# Recognition of a YolD-like protein by an antibody Fv

The surface covered by the antibody consisted mostly of β-strands, bordered by loops and a small part of a helix. It belonged to a YolD-like family protein from Bacillaceae, and it displayed aromatic and aliphatic side chains among lysines, arginines and polar groups. All structures and binding effects described here were computed, and none was measured.

Target sequence: MNELCQQLSMWIEEKQPVRVKTNQGEEVVLPIKLYQEARKLFVYNRQMRLMNIPLDRIISVEPTRIIGSFDRRGEETMVHTR

Starting Fv: VH: QVQLQESGPGLVKPSETLSLTCTVSGFSSDDDFYHWVRQAPGKGLEWLGVIAPDGITFYNTPFTSRLTISVDTSKNQFSLKLSSVTAADTAVYYCARQDEETITHWGQGTLVTVSS VL: EIVLTQSPDFQSVTPKEKVTITCRASQSVTDNLHWYQQKPDQSPKLLIKHASTLESGIPSRFSGSGSGTDFTLTINSLEAEDAATYYCQQGFETPYTFGQGTKLEIK

Binder residues carry the label VH or VL and are numbered sequentially along each chain. Residues without a chain label belong to the target.

In the starting complex, VH lay over Tyr35, Phe42 and Tyr44. VL made backbone hydrogen bonds with the strand carrying Leu50 and Asn52, and salt bridges with Lys40 and Arg49. Each design was made from the running best, initially this Fv, and compared with it.

## Tyr44 and the strand around Asn52

The first design combined two replacements, VH isoleucine 56 to leucine and VL phenylalanine 92 to tyrosine. One would expect this variant to bind the target far more tightly than the starting Fv. VH Leu56 rested against Tyr44, as the isoleucine had. VL Tyr92 kept the backbone hydrogen bond with Asn52 and added packing against Met51 and Asn52. Nearby, VL Asn32 gained packing against Asn52 and a hydrogen bond to its backbone, and VL Thr30 reached Pro54, although the first VH loop lost contacts with Lys33 and Tyr35.

A closer fit of VL along the strand may explain the gain, but neither replacement was tried alone, so neither can take the credit. Both were carried forward.

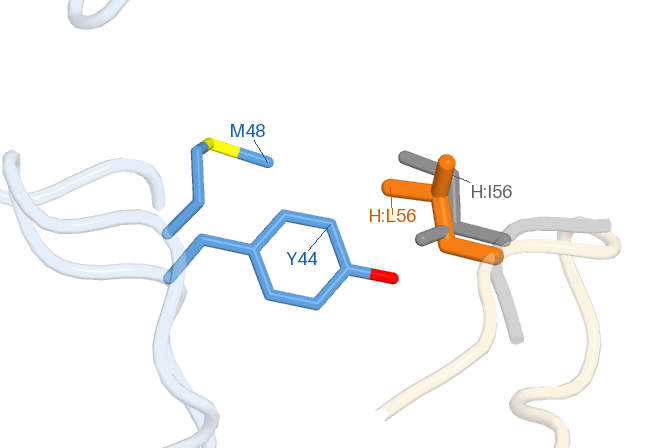
VH isoleucine 56 to leucine, with the old side chain in gray, the new one in orange, and target Tyr44 and Met48 in blue. Here and below, any dashes link polar atoms that lie close in one sampled model; only those that persist from model to model count as bonds in the text.

When VL asparagine 32 to leucine was assessed, the binder was predicted to underperform the running best. The asparagine had formed hydrogen bonds with Lys40 and with both the side chain and the backbone of Asn52. Leucine lay against these residues and Pro54, but its side chain could neither donate nor accept a hydrogen bond. Since the two residues are similar in size, the loss of polar partners was the probable cause. VL Asn32 was kept.

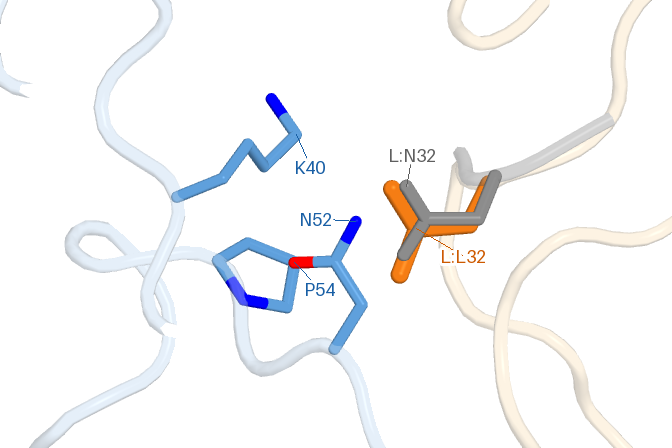
VL asparagine 32 to leucine, beside target Lys40, Asn52 and Pro54.

Changing VL glutamate 93 to leucine likely made the Fv a looser binder, according to the prediction. Leucine preserved the packing against Arg49 and Met51, but gave up the salt bridge with Arg49 and a hydrogen bond to Asn45. The comparison suggested that the carboxylate contributed something that hydrocarbon contact could not replace, and the glutamate stayed.

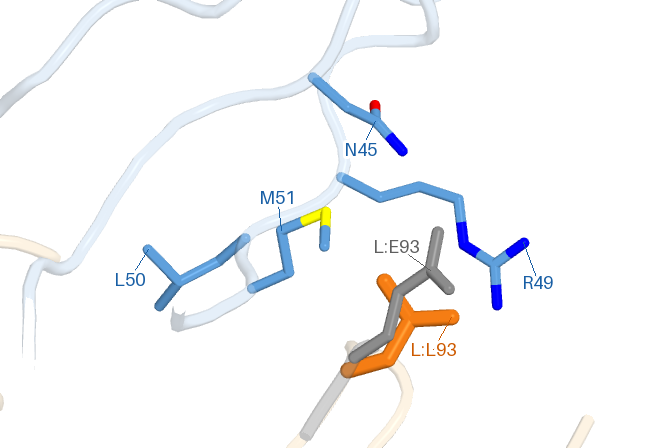
VL glutamate 93 to leucine, with target Asn45, Arg49, Leu50 and Met51.

The next design changed VL tyrosine 92 to lysine, and one would expect it to bind far more weakly than the running best. The tyrosine had lain against Met51 and Asn52 while its backbone paired with the target strand. The lysine variant could not be placed reliably on the target, so its contacts offered no explanation. A flexible, charged chain may simply have been a poor substitute for a flat ring. The replacement was dropped.

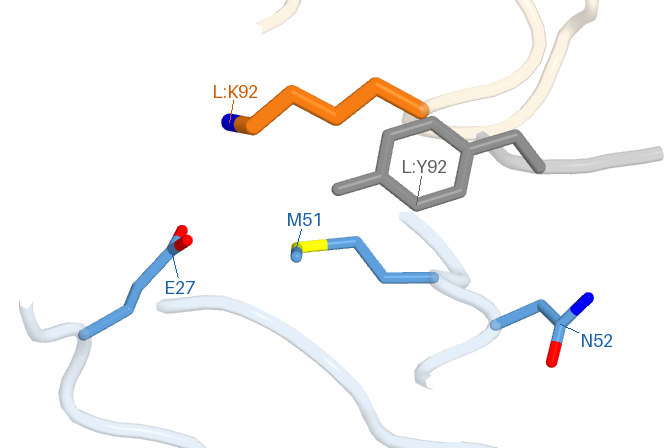
VL tyrosine 92 to lysine, with target Glu27, Met51 and Asn52.

On assessment of VL asparagine 32 to tryptophan, predicted binding fell far below that of the running best. Here too, no dependable model of the complex emerged. An indole is much larger than an amide and would be unlikely to reproduce the hydrogen bonds to Lys40 and Asn52. Together with the leucine result, this pointed to a site suited to a compact polar residue, and the asparagine again remained.

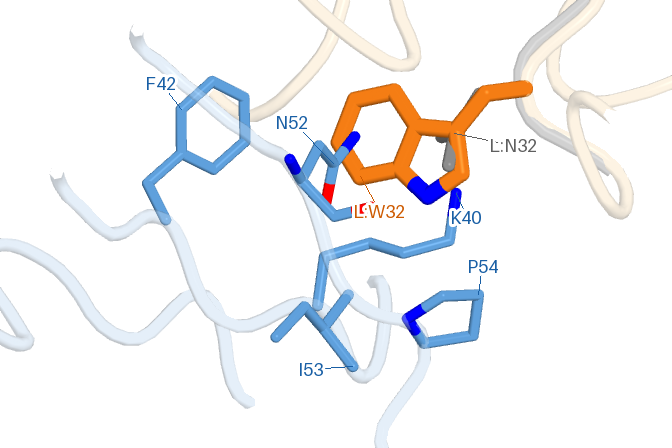
VL asparagine 32 to tryptophan, laid onto the earlier design's pose, with target Lys40, Phe42, Asn52, Ile53 and Pro54.

VL tyrosine 92 to glutamine was predicted to make the Fv a looser binder than the running best. Glutamine only grazed Leu50, Met51 and Asn52. Its neighbours also lost ground: VL Thr30 left Pro54, and VL Asn32 lost its packing against Asn52 and its bond to that residue's backbone. These same contacts had appeared in the first design, which suggested that the tyrosine helped to seat the adjacent VL loop. VL Tyr92 was retained.

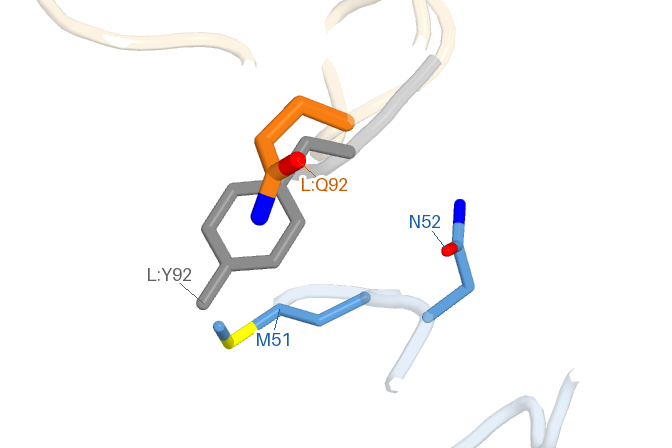
VL tyrosine 92 to glutamine, beside target Met51 and Asn52.

## The patch between Tyr35 and Asn52

One would expect the variant changing VH glutamate 100 to lysine to bind far more weakly than the running best. The glutamate had packed against Tyr35 and bonded to it through its backbone, while lying close to the like charge of Glu37. Lysine turned that apparent repulsion into a salt bridge, but the Fv shifted on the target. The backbone bond to Tyr35 disappeared, VL Asp31 and VL Asn32 lost their bonds to Lys40, and VH Asp54 no longer packed against Tyr44. The new charge pair apparently could not repay these wider losses, and the glutamate was kept.

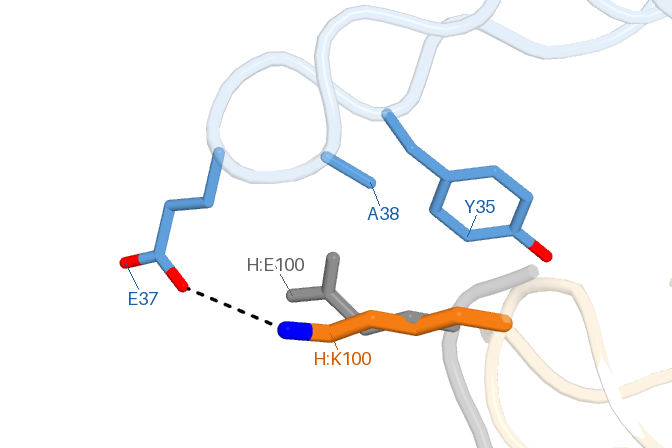
VH glutamate 100 to lysine, with target Tyr35, Glu37 and Ala38.

VH glutamate 101 to serine was assessed next, and the binder was predicted to outperform the running best. The glutamate had touched Tyr35, Lys40 and Phe42, but in the running best it lacked the salt bridge with Lys40 seen at the start. Serine touched the same residues and added a hydrogen bond to Asn52, while VH Asp31 and VH Asp32 regained their bonds to Lys33 and Tyr35. A small neutral side chain probably fitted beside the aromatic rings more easily than an unpaired carboxylate, which is costly to withdraw from water. This design became the running best.

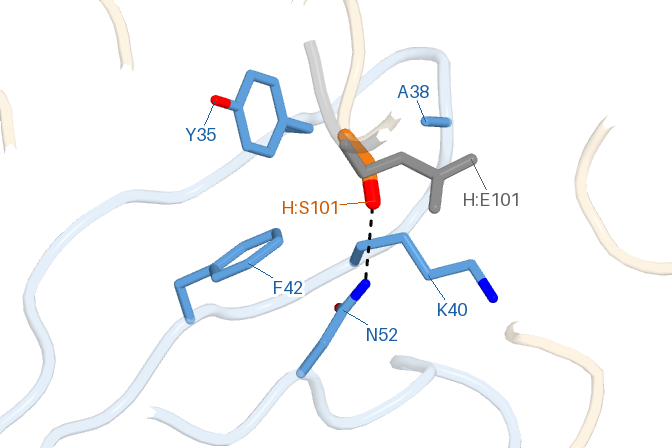
VH glutamate 101 to serine, among target Tyr35, Ala38, Lys40, Phe42 and Asn52.

In the computed comparison, VL glycine 91 to asparagine likely made the Fv a tighter binder. Glycine had made only marginal contact with Asn52, whereas asparagine formed hydrogen bonds to it through both backbone and side chain. Amides pair readily because each offers a donor and an acceptor, and the added bonds seemed to outweigh the loss of packing between VL Tyr92 and Asn52. VL Asn91 was carried forward.

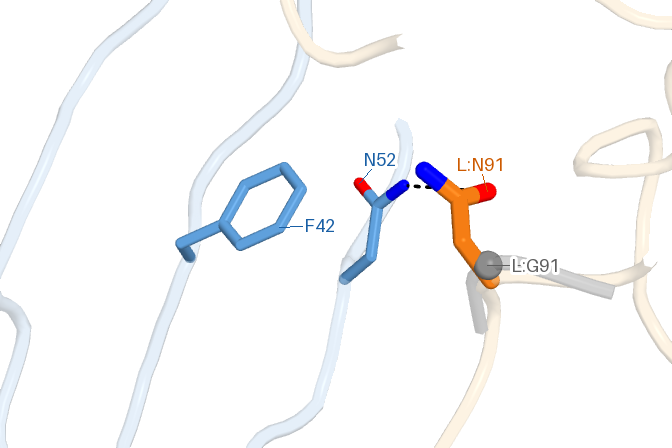
VL glycine 91 to asparagine, beside target Phe42 and Asn52.

With VH phenylalanine 33 changed to isoleucine, one would expect the Fv to bind about as tightly as the running best. The ring had spanned Ile32, Lys33, Phe42 and Leu50, of which isoleucine reached only Lys33 and Phe42. The surrounding contacts rearranged: VH Pro53 met Ile32, and VH Asp31 gave up its bond to Lys33 and took over from VH Asp32 at Tyr35. These adjustments may have compensated for the smaller side chain. The phenylalanine stayed.

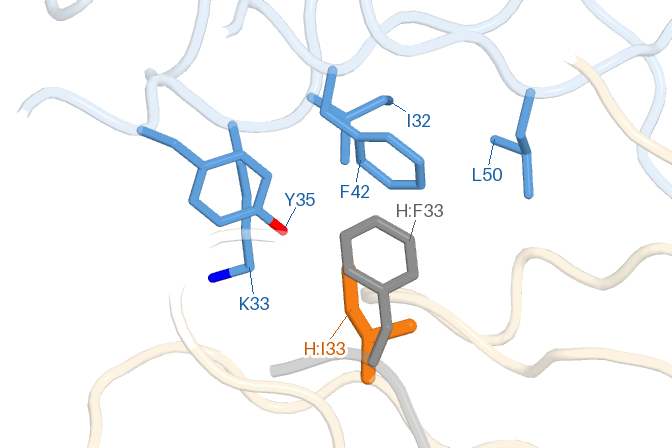
VH phenylalanine 33 to isoleucine, with target Ile32, Lys33, Tyr35, Phe42 and Leu50.

Assessment of VH serine 101 to asparagine gave a binder predicted to underperform the running best. The serine still touched Tyr35, Lys40 and Phe42, though by now it had no hydrogen bond to Asn52. Asparagine kept the packing and did bond to Asn52, but VL Asn91 lost its own side-chain bond to that residue, and VL Glu93 lost contact with Met51. The larger side chain may have competed with VL for the same partner. A bond from this position to Asn52 was evidently no benefit in itself, and the serine was retained.

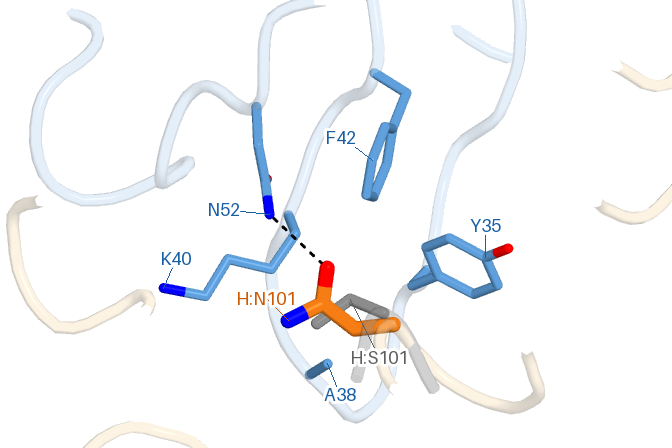
VH serine 101 to asparagine, among target Tyr35, Ala38, Lys40, Phe42 and Asn52.

## Along the strand from Met48 to Asn52

As modelled, VH phenylalanine 58 to methionine left the binder neither appreciably tighter nor looser. The ring had rested on Tyr44, Arg49 and Leu50. Methionine kept Tyr44 and traded the other two for Met48, apparently an even exchange of packing. The running best was unchanged.

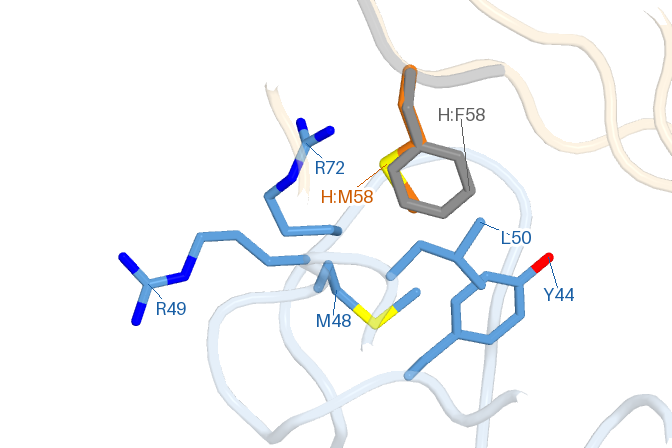
VH phenylalanine 58 to methionine, with target Tyr44, Met48, Arg49, Leu50 and Arg72.

For VL asparagine 91 to aspartate, one would expect binding about as tight as that of the running best. Aspartate kept both the backbone and the side-chain hydrogen bonds to Asn52. Elsewhere, VH Phe33 gained contact with Tyr35, and VL Glu93 lost its packing against Arg49 and Met51. The position seemed to call for a short hydrogen-bond acceptor, whether charged or neutral. The asparagine remained.

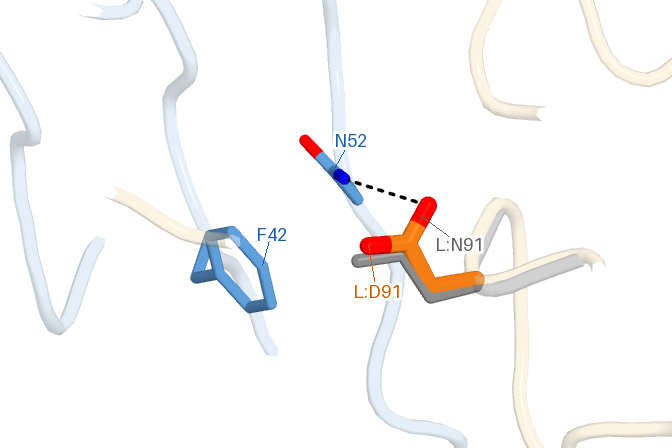
VL asparagine 91 to aspartate, beside target Phe42 and Asn52.

When VH phenylalanine 58 to asparagine was assessed, the binder was predicted to perform much like the running best. The ring's packing was lost, but the amide formed hydrogen bonds with the backbone of Met48 and Leu50. Accessible backbone groups apparently allowed a polar residue to serve as well as a hydrophobic one. The replacement was not carried forward.

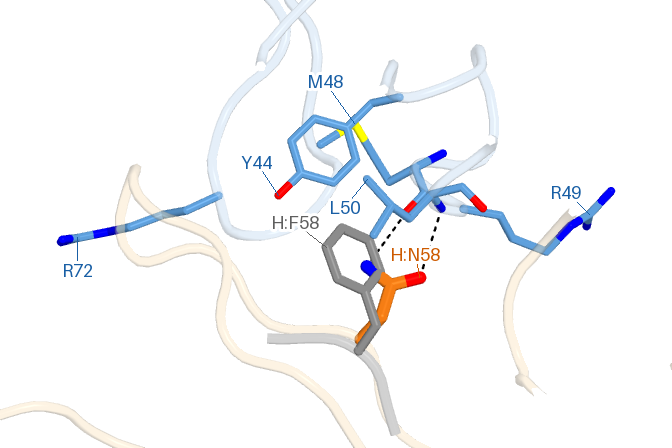
VH phenylalanine 58 to asparagine, with target Tyr44, Met48, Arg49, Leu50 and Arg72.

VH phenylalanine 58 to leucine likely made the binder neither tighter nor looser, by the same prediction. Leucine touched only Leu50, and VH Glu100 lost its packing against Tyr35. With no new contacts to offset these losses, the simplest reading of all the replacements at VH position 58 was that binding depended little on this side chain. The phenylalanine was kept.

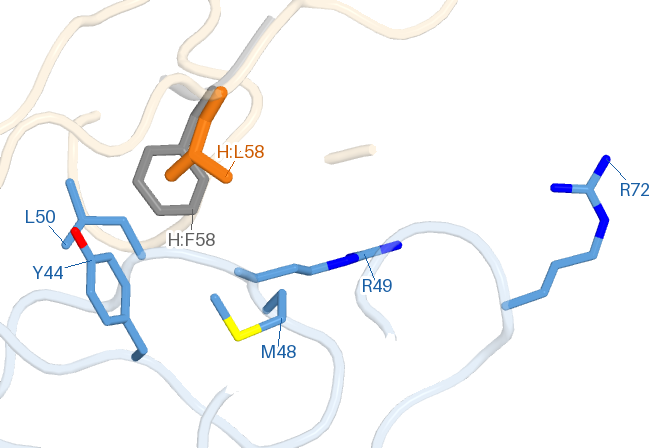
VH phenylalanine 58 to leucine, with target Tyr44, Met48, Arg49, Leu50 and Arg72.

## The interface as a whole

The best design overall carried VH isoleucine 56 to leucine, VH glutamate 101 to serine, VL glycine 91 to asparagine and VL phenylalanine 92 to tyrosine. It was predicted to bind far more tightly than the starting Fv, and its interface was modelled with confidence.

Final Fv: VH: QVQLQESGPGLVKPSETLSLTCTVSGFSSDDDFYHWVRQAPGKGLEWLGVIAPDGLTFYNTPFTSRLTISVDTSKNQFSLKLSSVTAADTAVYYCARQDESTITHWGQGTLVTVSS VL: EIVLTQSPDFQSVTPKEKVTITCRASQSVTDNLHWYQQKPDQSPKLLIKHASTLESGIPSRFSGSGSGTDFTLTINSLEAEDAATYYCQQNYETPYTFGQGTKLEIK

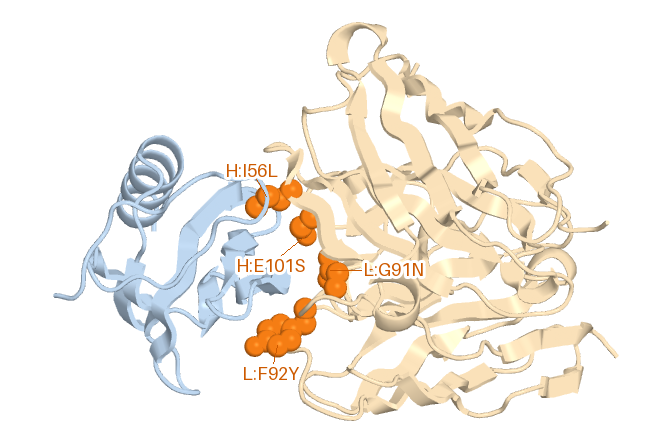
The whole final complex, with the target in pale blue, the binder in pale orange, and side chains that differ from the start as orange spheres.

The predictions favored a binder that paired with the backbone of Leu50 and Asn52 and surrounded Asn52 with compact polar partners: asparagine at VL position 32, and asparagine or aspartate at VL position 91. Beside these they favored tyrosine at VL position 92, lying against Met51, and glutamate at VL position 93, paired with Arg49. Over Tyr35, Lys40 and Phe42, the small VH Ser101 was preferred to glutamate or asparagine. VH Leu56 lay against Tyr44, Arg72 and Arg73, though its separate contribution was unknown. VH position 33 tolerated a smaller hydrophobic residue, and VH position 58 accepted every side chain tried.

The predictions argued against exchanging the polar groups at VL positions 32 and 93 for hydrophobic ones, and against replacing the ring at VL position 92 with a flexible polar chain. They also disfavored lysine at VH position 100 and asparagine at VH position 101, each of which gained an attractive local bond while existing bonds to Lys40 or Asn52 were lost.